# Reading a minibinder interface on a Paraburkholderia DUF3331 protein

The surface this binder covers is mostly loop, with a few neighboring strand residues, and it mixes arginines and lysines with nonpolar side chains. It belongs to a DUF3331 domain-containing protein from Paraburkholderia, and the binder is a helical miniprotein of 78 residues. All structures and binding effects here are computed, and none has been tested by experiment.

Target sequence: MRRRDAPSGPTIATPSQTPPRRVSVLDRPSHQALTVSWSDACSGHYGEQTWRLAYAKRNAVCVLTGVPIRKGDEVFRPRVKRNALPANWDRMILASKISF

Starting binder: MSARERERRIQRAAERVARRAADANEEEFRRLGGEDDLDIQETLSEVLNEEGITDEAERLEVGQRALPRIFAILRARQ

The two are predicted to dock like this:
């Protein structure tokens, strides 16, 4: 019986572990704004990122819950500044799934 | 073997996207005084859609190149 609960323990050769994407909602400072923590090997590391309320302009998948997003749904998207397009700029969180 | 061709295609797409996004936001940019919180994200997403760019990685590559060019174009028009 060789089971053990060693999350992220010493690497056994078999699985190629891509670090999991981590997305957490840290705060909702206003109806229009969400503070999000984002960590992903391919799309960057943002400890506190402001997301803004918008309407989805395309179908997508909610990055927080995996639930489908349809064009017209209320969503949060990373705020884009003139000098910085974050790697996750086009991701969305379905606003109805935020429980603040 | 089309890595260089793909890069040229992405660069040309970024130029088209930047020009269209700048055109769409020129009036608002002037009204805001060329500053701060021009909310370019919605326009960028829509122009990418109109150009048929749907792949996530490609949208990022094109968008990152287009963003500084959008503001360069808008500033040059002032």
């Amino acid at each position: 019986m060789r089971r053990r609960d060693a999350p992220s323990g010493p690497t056994i050769a078999t699985p190629s572990q891509t670090p999991p994407r981590r997305v957490s909602v840290l705060d909702r400072p206003s109806h229009q704004a969400l503070t999000v923590s984002w960590s992903d090997a391919c799309s960057g590391h943002y400890g506190e990122q402001t997301w803004r309320l918008a309407y989805a302009k395309r179908n997508a998948v909610c990055v927080l819950t995996g639930v489908p997003i349809r064009k017209g749904d209320e969503v949060f998207r990373p705020r884009v500044k003139r000098n910085a397009l974050p790697a996750n700029w086009d991701r969305m969180i379905l606003a109805s799934k935020i429980s603040f | 073997m089309s890595a260089r061709e793909r890069e040229r295609r992405i660069q040309r797409a970024a130029e088209r996207v930047a020009r269209r996004a700048a055109d769409a936001n020129e009036e608002e940019f002037r009204r805001l005084g060329g500053e701060d919180d021009l909310d370019i994200q919605e326009t960028l997403s829509e122009v990418l859609n109109e150009e048929g760019i749907t792949d996530e990685a490609e949208r990022l590559e094109v968008g990152q190149r287009a963003l500084p060019r959008i503001f360069a174009i808008l500033r040059a028009r002032q």

At the start, the binder's helix 2 sets Q41, L44, S45 and L48 against target W89, while helix 3 runs along the target loop from V80 to A87. Each variant is made from, and compared with, the parent sequence, meaning the best design so far. Mutations always refer to the binder.

## 1. L60->V

What the L60->V variant does to predicted binding, relative to the parent sequence, is essentially nothing. Leucine in helix 3 rests against target A87, and so does valine, suggesting that a shorter nonpolar side chain is enough for this contact. The parent keeps L60.

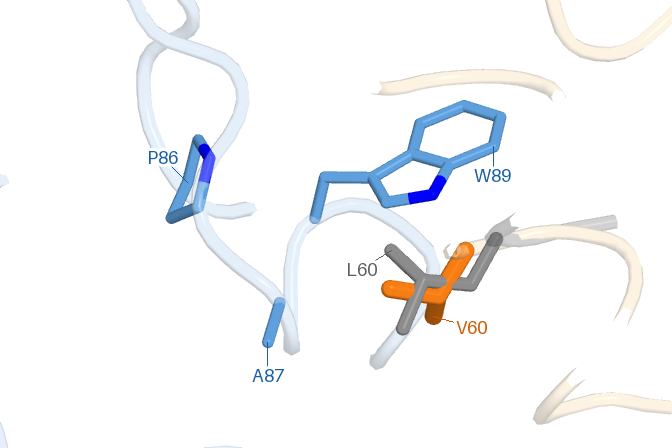
L60->V, with the old side chain in gray, the new one in orange, and target P86, A87 and W89 in blue. Here and below, any dashes link polar atoms that lie close in one sampled model; the description keeps to bonds found in a majority of the models.

## 2. L60->K

L60->K is worth a look, because it impairs modeled binding. Lysine still reaches target A87, but binder L67 loses contact with target A84. Since valine is tolerated, the likely problem is placing a charge beside a nonpolar patch. Leucine stays.

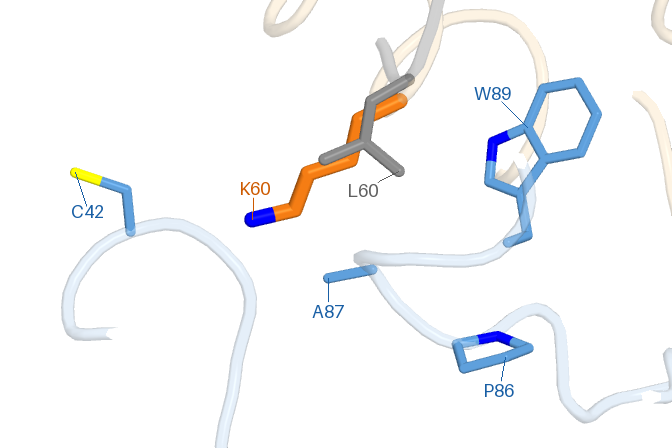
L60->K beside target C42, P86, A87 and W89.

## 3. Q41->W + L44->I + G63->E

All told, the Q41->W + L44->I + G63->E variant is predicted to bind far more weakly. In the parent, Q41 lies against target R77, V80 and W89 and hydrogen-bonds to the backbone of P78 and W89. Binder L44 meets target L85 and W89, while G63 only grazes target L85.

The variant cannot be placed reliably on the target and is dropped. Tryptophan cannot reproduce glutamine's amide hydrogen bonding, a plausible cost, but any of the mutations could contribute.

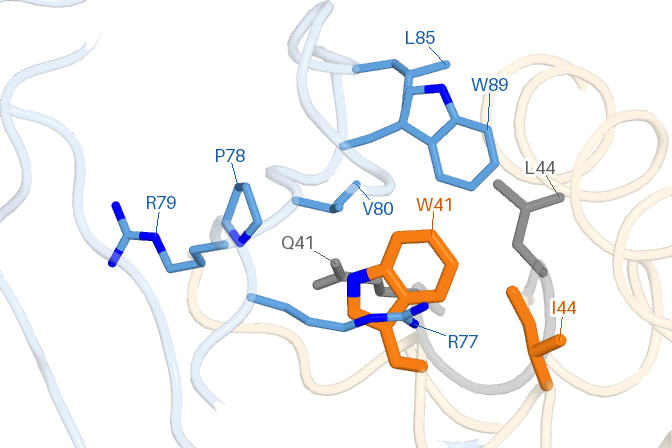
Q41->W + L44->I among target R77, P78, V80, L85 and W89.

## 4. I40->V + G63->D + F71->A

The modeled effect of I40->V + G63->D + F71->A is to reduce binding sharply. In the parent, loop residue I40 brushes target V80, G63 brushes target L85, and F71 leans on target R82. No trustworthy arrangement emerges for the variant. Losing the aromatic ring or putting a charge near L85 could hurt, but the causes cannot be separated. The parent stands.

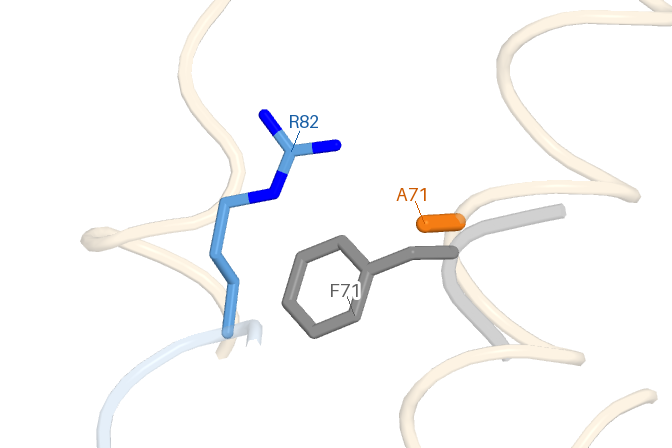
F71->A near target R82, with the variant overlaid on the earlier design's pose.

## 5. S45->K

S45->K deserves attention, because it improves predicted binding. Both side chains touch target W89 from helix 2, but lysine's long hydrocarbon stem may cover the ring better. Elsewhere, binder D39 gains a salt bridge to target R77, and binder E42 gains one to target R58. Binder R59 loses both an unfavorable approach to R58 and its salt bridge to target D90.

The gain belongs to this single mutation, though it may act through these shifts in charge pairing. K45 enters the parent sequence.

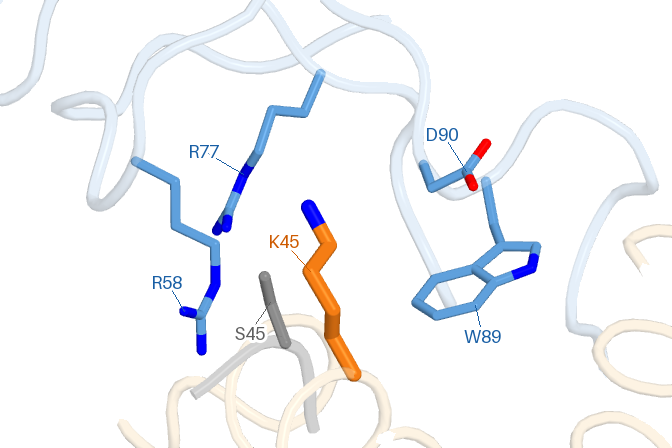
S45->K with target R58, R77, W89 and D90.

## 6. E42->Y + E56->D

Overall, the E42->Y + E56->D variant is expected to bind more weakly. Tyrosine in helix 2 preserves contact with target K57 but gives up the salt bridge to R58. In helix 3, the shorter D56 escapes the like charge of target D90 but no longer pairs with R91. Either lost bridge could explain the decline, and neither mutation is kept.

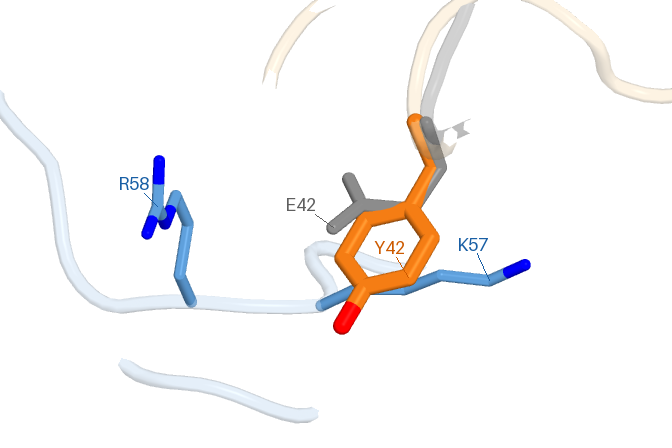
E42->Y next to target K57 and R58.

## 7. E42->R

What E42->R does to computed binding is reduce it greatly. Arginine still lies against target K57, but the bridge to R58 disappears. Binder E56 also moves clear of target D90, without rescuing the design. This isolated charge reversal suggests that position 42 needs to complement its positively charged surroundings, and E42 remains.

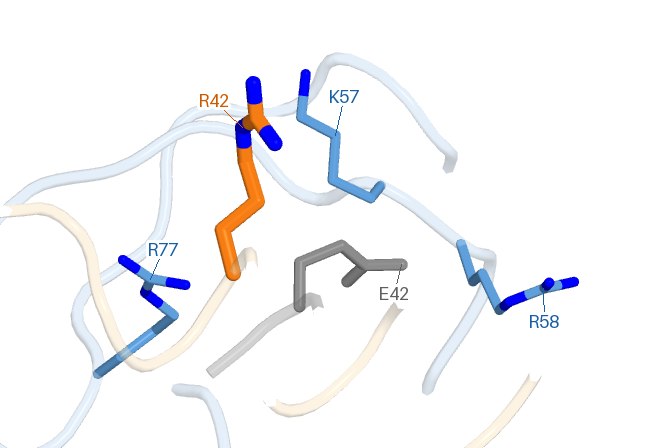
E42->R with target K57, R58 and R77.

## 8. D39->W + Q41->F

D39->W + Q41->F is instructive, because it severely impairs predicted binding. Loop residue D39 pairs with target K57 and R77, whereas tryptophan finds no lasting partner. F41 retains glutamine's packing but cannot hydrogen-bond to the backbone of target P78 or W89.

Binder D37 and L38 pick up contacts, while E35 loses target R82 and L44 loses target L85. Extra packing seems a poor substitute for the polar interactions, and the variant is set aside.

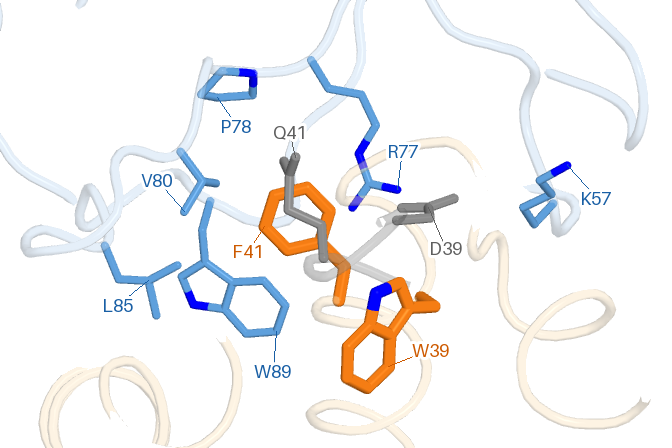
D39->W + Q41->F among target K57, R77, P78, V80 and W89.

## 9. Q41->D + L60->V + F71->E

All told, the Q41->D + L60->V + F71->E variant binds far more weakly in the model. This happens despite new salt bridges from D41 to target R58 and R77, and from E71 to target R82. Position 41 loses its backbone hydrogen bonds and its contact with target V80, and binder E35 and L44 again lose target R82 and L85, respectively.

V60 still touches target A87 and is neutral alone in variant 1, so suspicion falls on the other mutations. Adding acids against a basic surface is apparently not sufficient. The parent is unchanged.

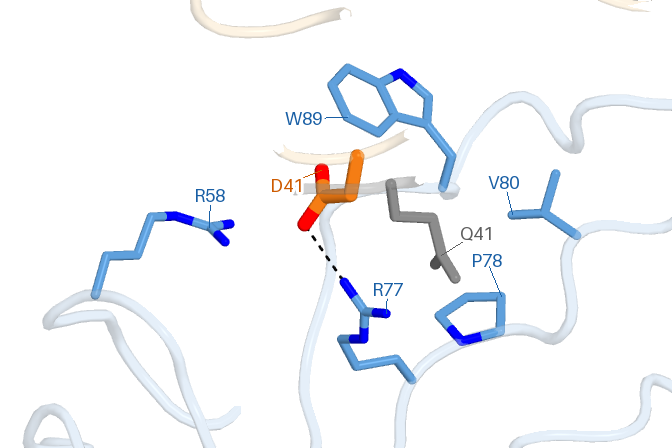
Q41->D with target R58, R77, P78, V80 and W89.

## 10. Q64->R + L67->M

What Q64->R + L67->M does to predicted binding is improve it. In helix 3, R64 preserves glutamine's packing and backbone hydrogen bond with target L85. M67 holds target V80 and R82 but releases L85.

Elsewhere, binder D37 pairs with target R52, I40 settles against target V80, and L60 reaches target L85. Lost are the hydrogen bond from Q41 to target W89, the contact of L44 with target L85, and the bridge from E56 to target R91. These mixed changes single out neither mutation, and both join the parent sequence.

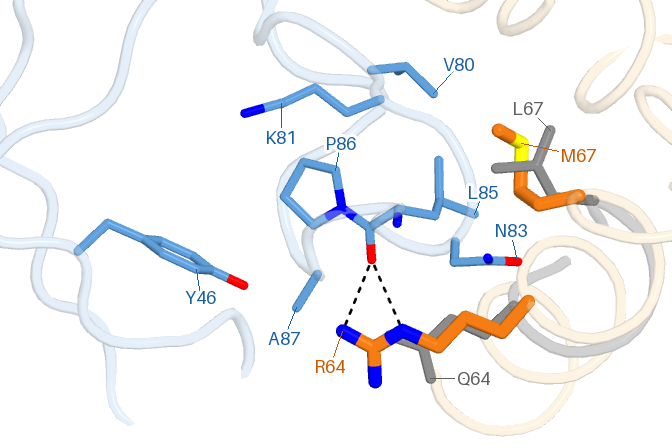
Q64->R + L67->M near target V80, K81, N83, L85 and P86.

## 11. D36->Y + E42->D + M67->A

D36->Y + E42->D + M67->A is worth examining, because it greatly weakens modeled binding. In the parent, loop residue D36 pairs with target R79, E42 pairs with target R58, and M67 covers target V80 and R82. The variant's placement is too uncertain to read contacts from. Removing a charge, shortening an acid and trimming a nonpolar side chain may each cost something, and none is carried forward.

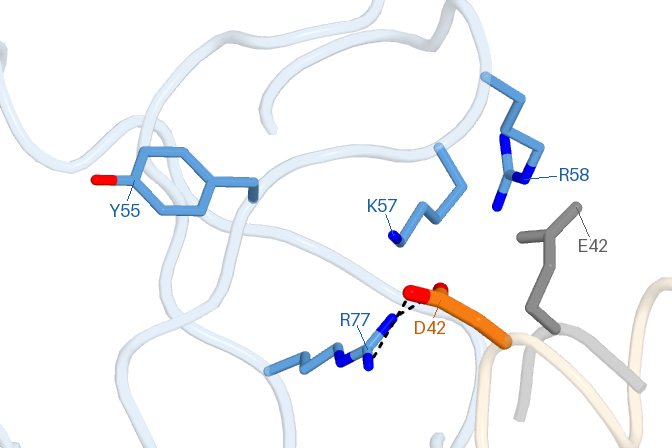
E42->D beside target Y55, K57, R58 and R77.

## 12. E42->G

On balance, the E42->G variant is predicted to bind more weakly. Glycine loses both the packing against target K57 and the bridge to R58, and it may also loosen helix 2. The penalty is milder than that of arginine in an earlier parent, consistent with charge removal costing less than reversal. Glutamate is retained.

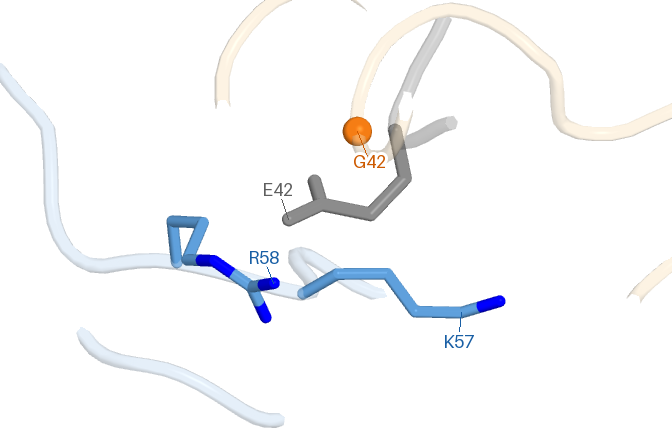
E42->G with target K57 and R58.

## 13. E42->D + E46->R + L60->F

The expected effect of E42->D + E46->R + L60->F is a large reduction in binding. D42 keeps its contacts with target K57 and R58, and F60 adds target P86 to L85 and A87. In helix 2, E46 hardly reaches target R58, whereas R46 presses a like charge against it.

Binder Q41, L44 and M67 gain contacts, but D37 loses target R52 and I40 loses target V80. Repulsion at R58 is a reasonable suspect, though it is not isolated. The parent stays.

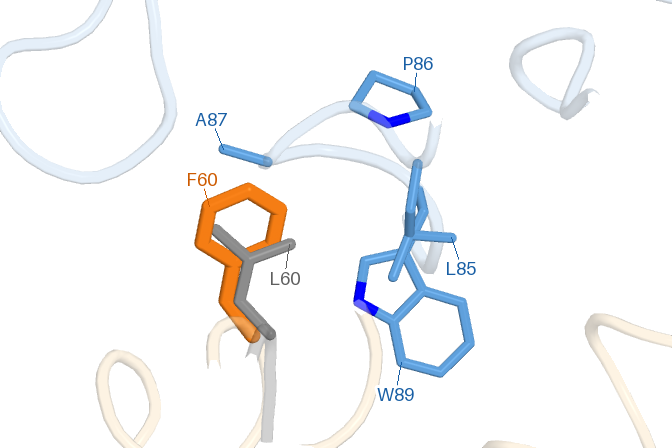
L60->F against target L85, P86, A87 and W89.

## 14. R59->F + F71->W

R59->F + F71->W merits a look, because it strongly impairs computed binding. In the parent's helix 3, R59 only skims target W89 and F71 rests on target R82. The variant yields no dependable complex, so contacts cannot explain the loss or assign it to either ring. Both mutations are discarded.

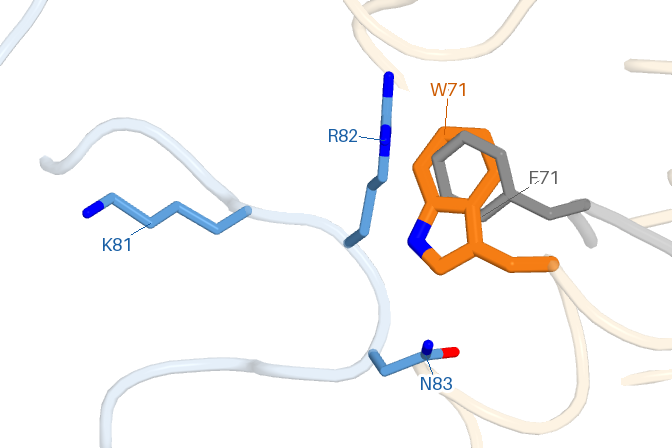
F71->W near target K81, R82 and N83.

## 15. R6->E + Q41->F + E46->D

Taken together, R6->E + Q41->F + E46->D gives much weaker predicted binding. Position 6, in helix 1, has no stable target contact before or after, and D46 gives up a marginal one with target R58. F41 loses the hydrogen bond to target P78 and the packing against W89.

Salt bridges also reshuffle: for example, binder E42 switches from target R58 to R77, and D37 releases target R52. The result again points toward Q41 without proving it responsible, and the parent is kept.

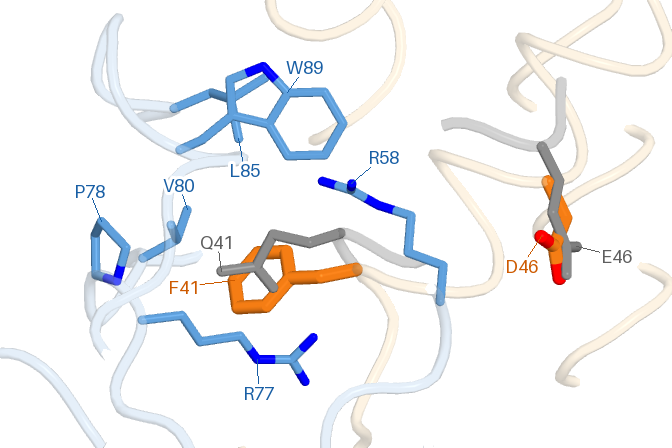
Q41->F + E46->D among target R58, R77, P78, V80 and W89.

## 16. I10->L + D37->E + M67->L

What I10->L + D37->E + M67->L does to modeled binding is improve it. Position 10, in helix 1, remains off the interface. The longer E37 keeps the bridge to target R52 and adds packing against R52 and R79. Restored L67 extends its contacts beyond target V80 and R82 to N83, A84 and L85.

The binder loop now makes backbone-to-backbone hydrogen bonds, from D36 to target R82 and from L38 to target V80. Binder Q41 regains its bond to target W89 while losing contact with V80. A closer fit between the loops may explain the gain, but no mutation earns sole credit. All are carried forward.

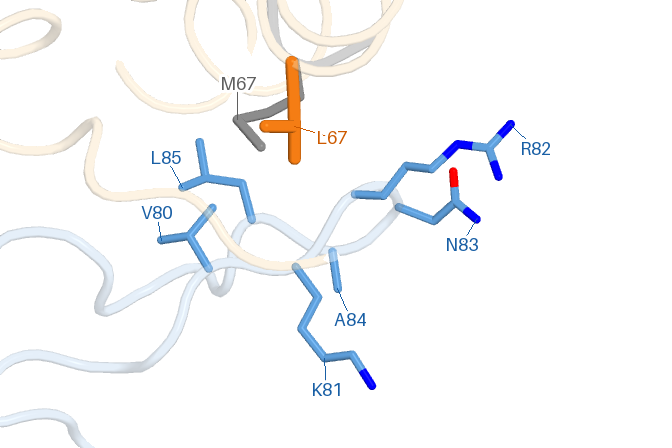
M67->L along target V80, K81, R82, N83, A84 and L85.

## What this target wants from a binder

Variant 16 is the best design and is predicted to bind far better than the start, with a confidently modeled interface. Its net changes are I10->L + D37->E + S45->K + Q64->R.

Final binder: MSARERERRLQRAAERVARRAADANEEEFRRLGGEDELDIQETLKEVLNEEGITDEAERLEVGRRALPRIFAILRARQ

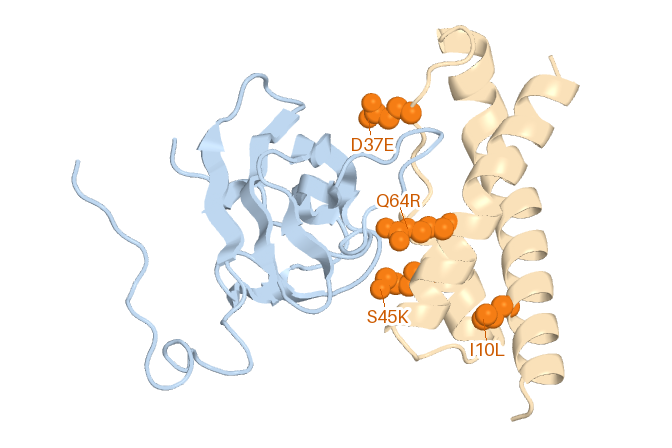
The whole final complex, with the target in pale blue, the binder in pale orange, and side chains that differ from the start as orange spheres.

The predictions favor well-placed acids facing the target's basic residues: binder D36 with K81, E37 with R52, D39 with R77, and E42 with R58 and R77. Glutamate at 42 has the most direct support. They also favor glutamine at 41, which hydrogen-bonds to the target backbone. Every variant replacing it fares far worse, although each carries other mutations too.

Around target W89, the favored design places nonpolar L44 and L48 alongside K45, whose benefit appears on its own. Along the target's V80 to A87 loop, it uses an aliphatic residue at 60, a hydrogen-bond donor at 64, leucine at 67 and phenylalanine at 71.

The predictions argue against lysine at 60 and against removing or reversing the charge at 42. More tentatively, they disfavor replacing Q41 or F71, putting arginine at 46, and trading the binder loop's acids for aromatic rings.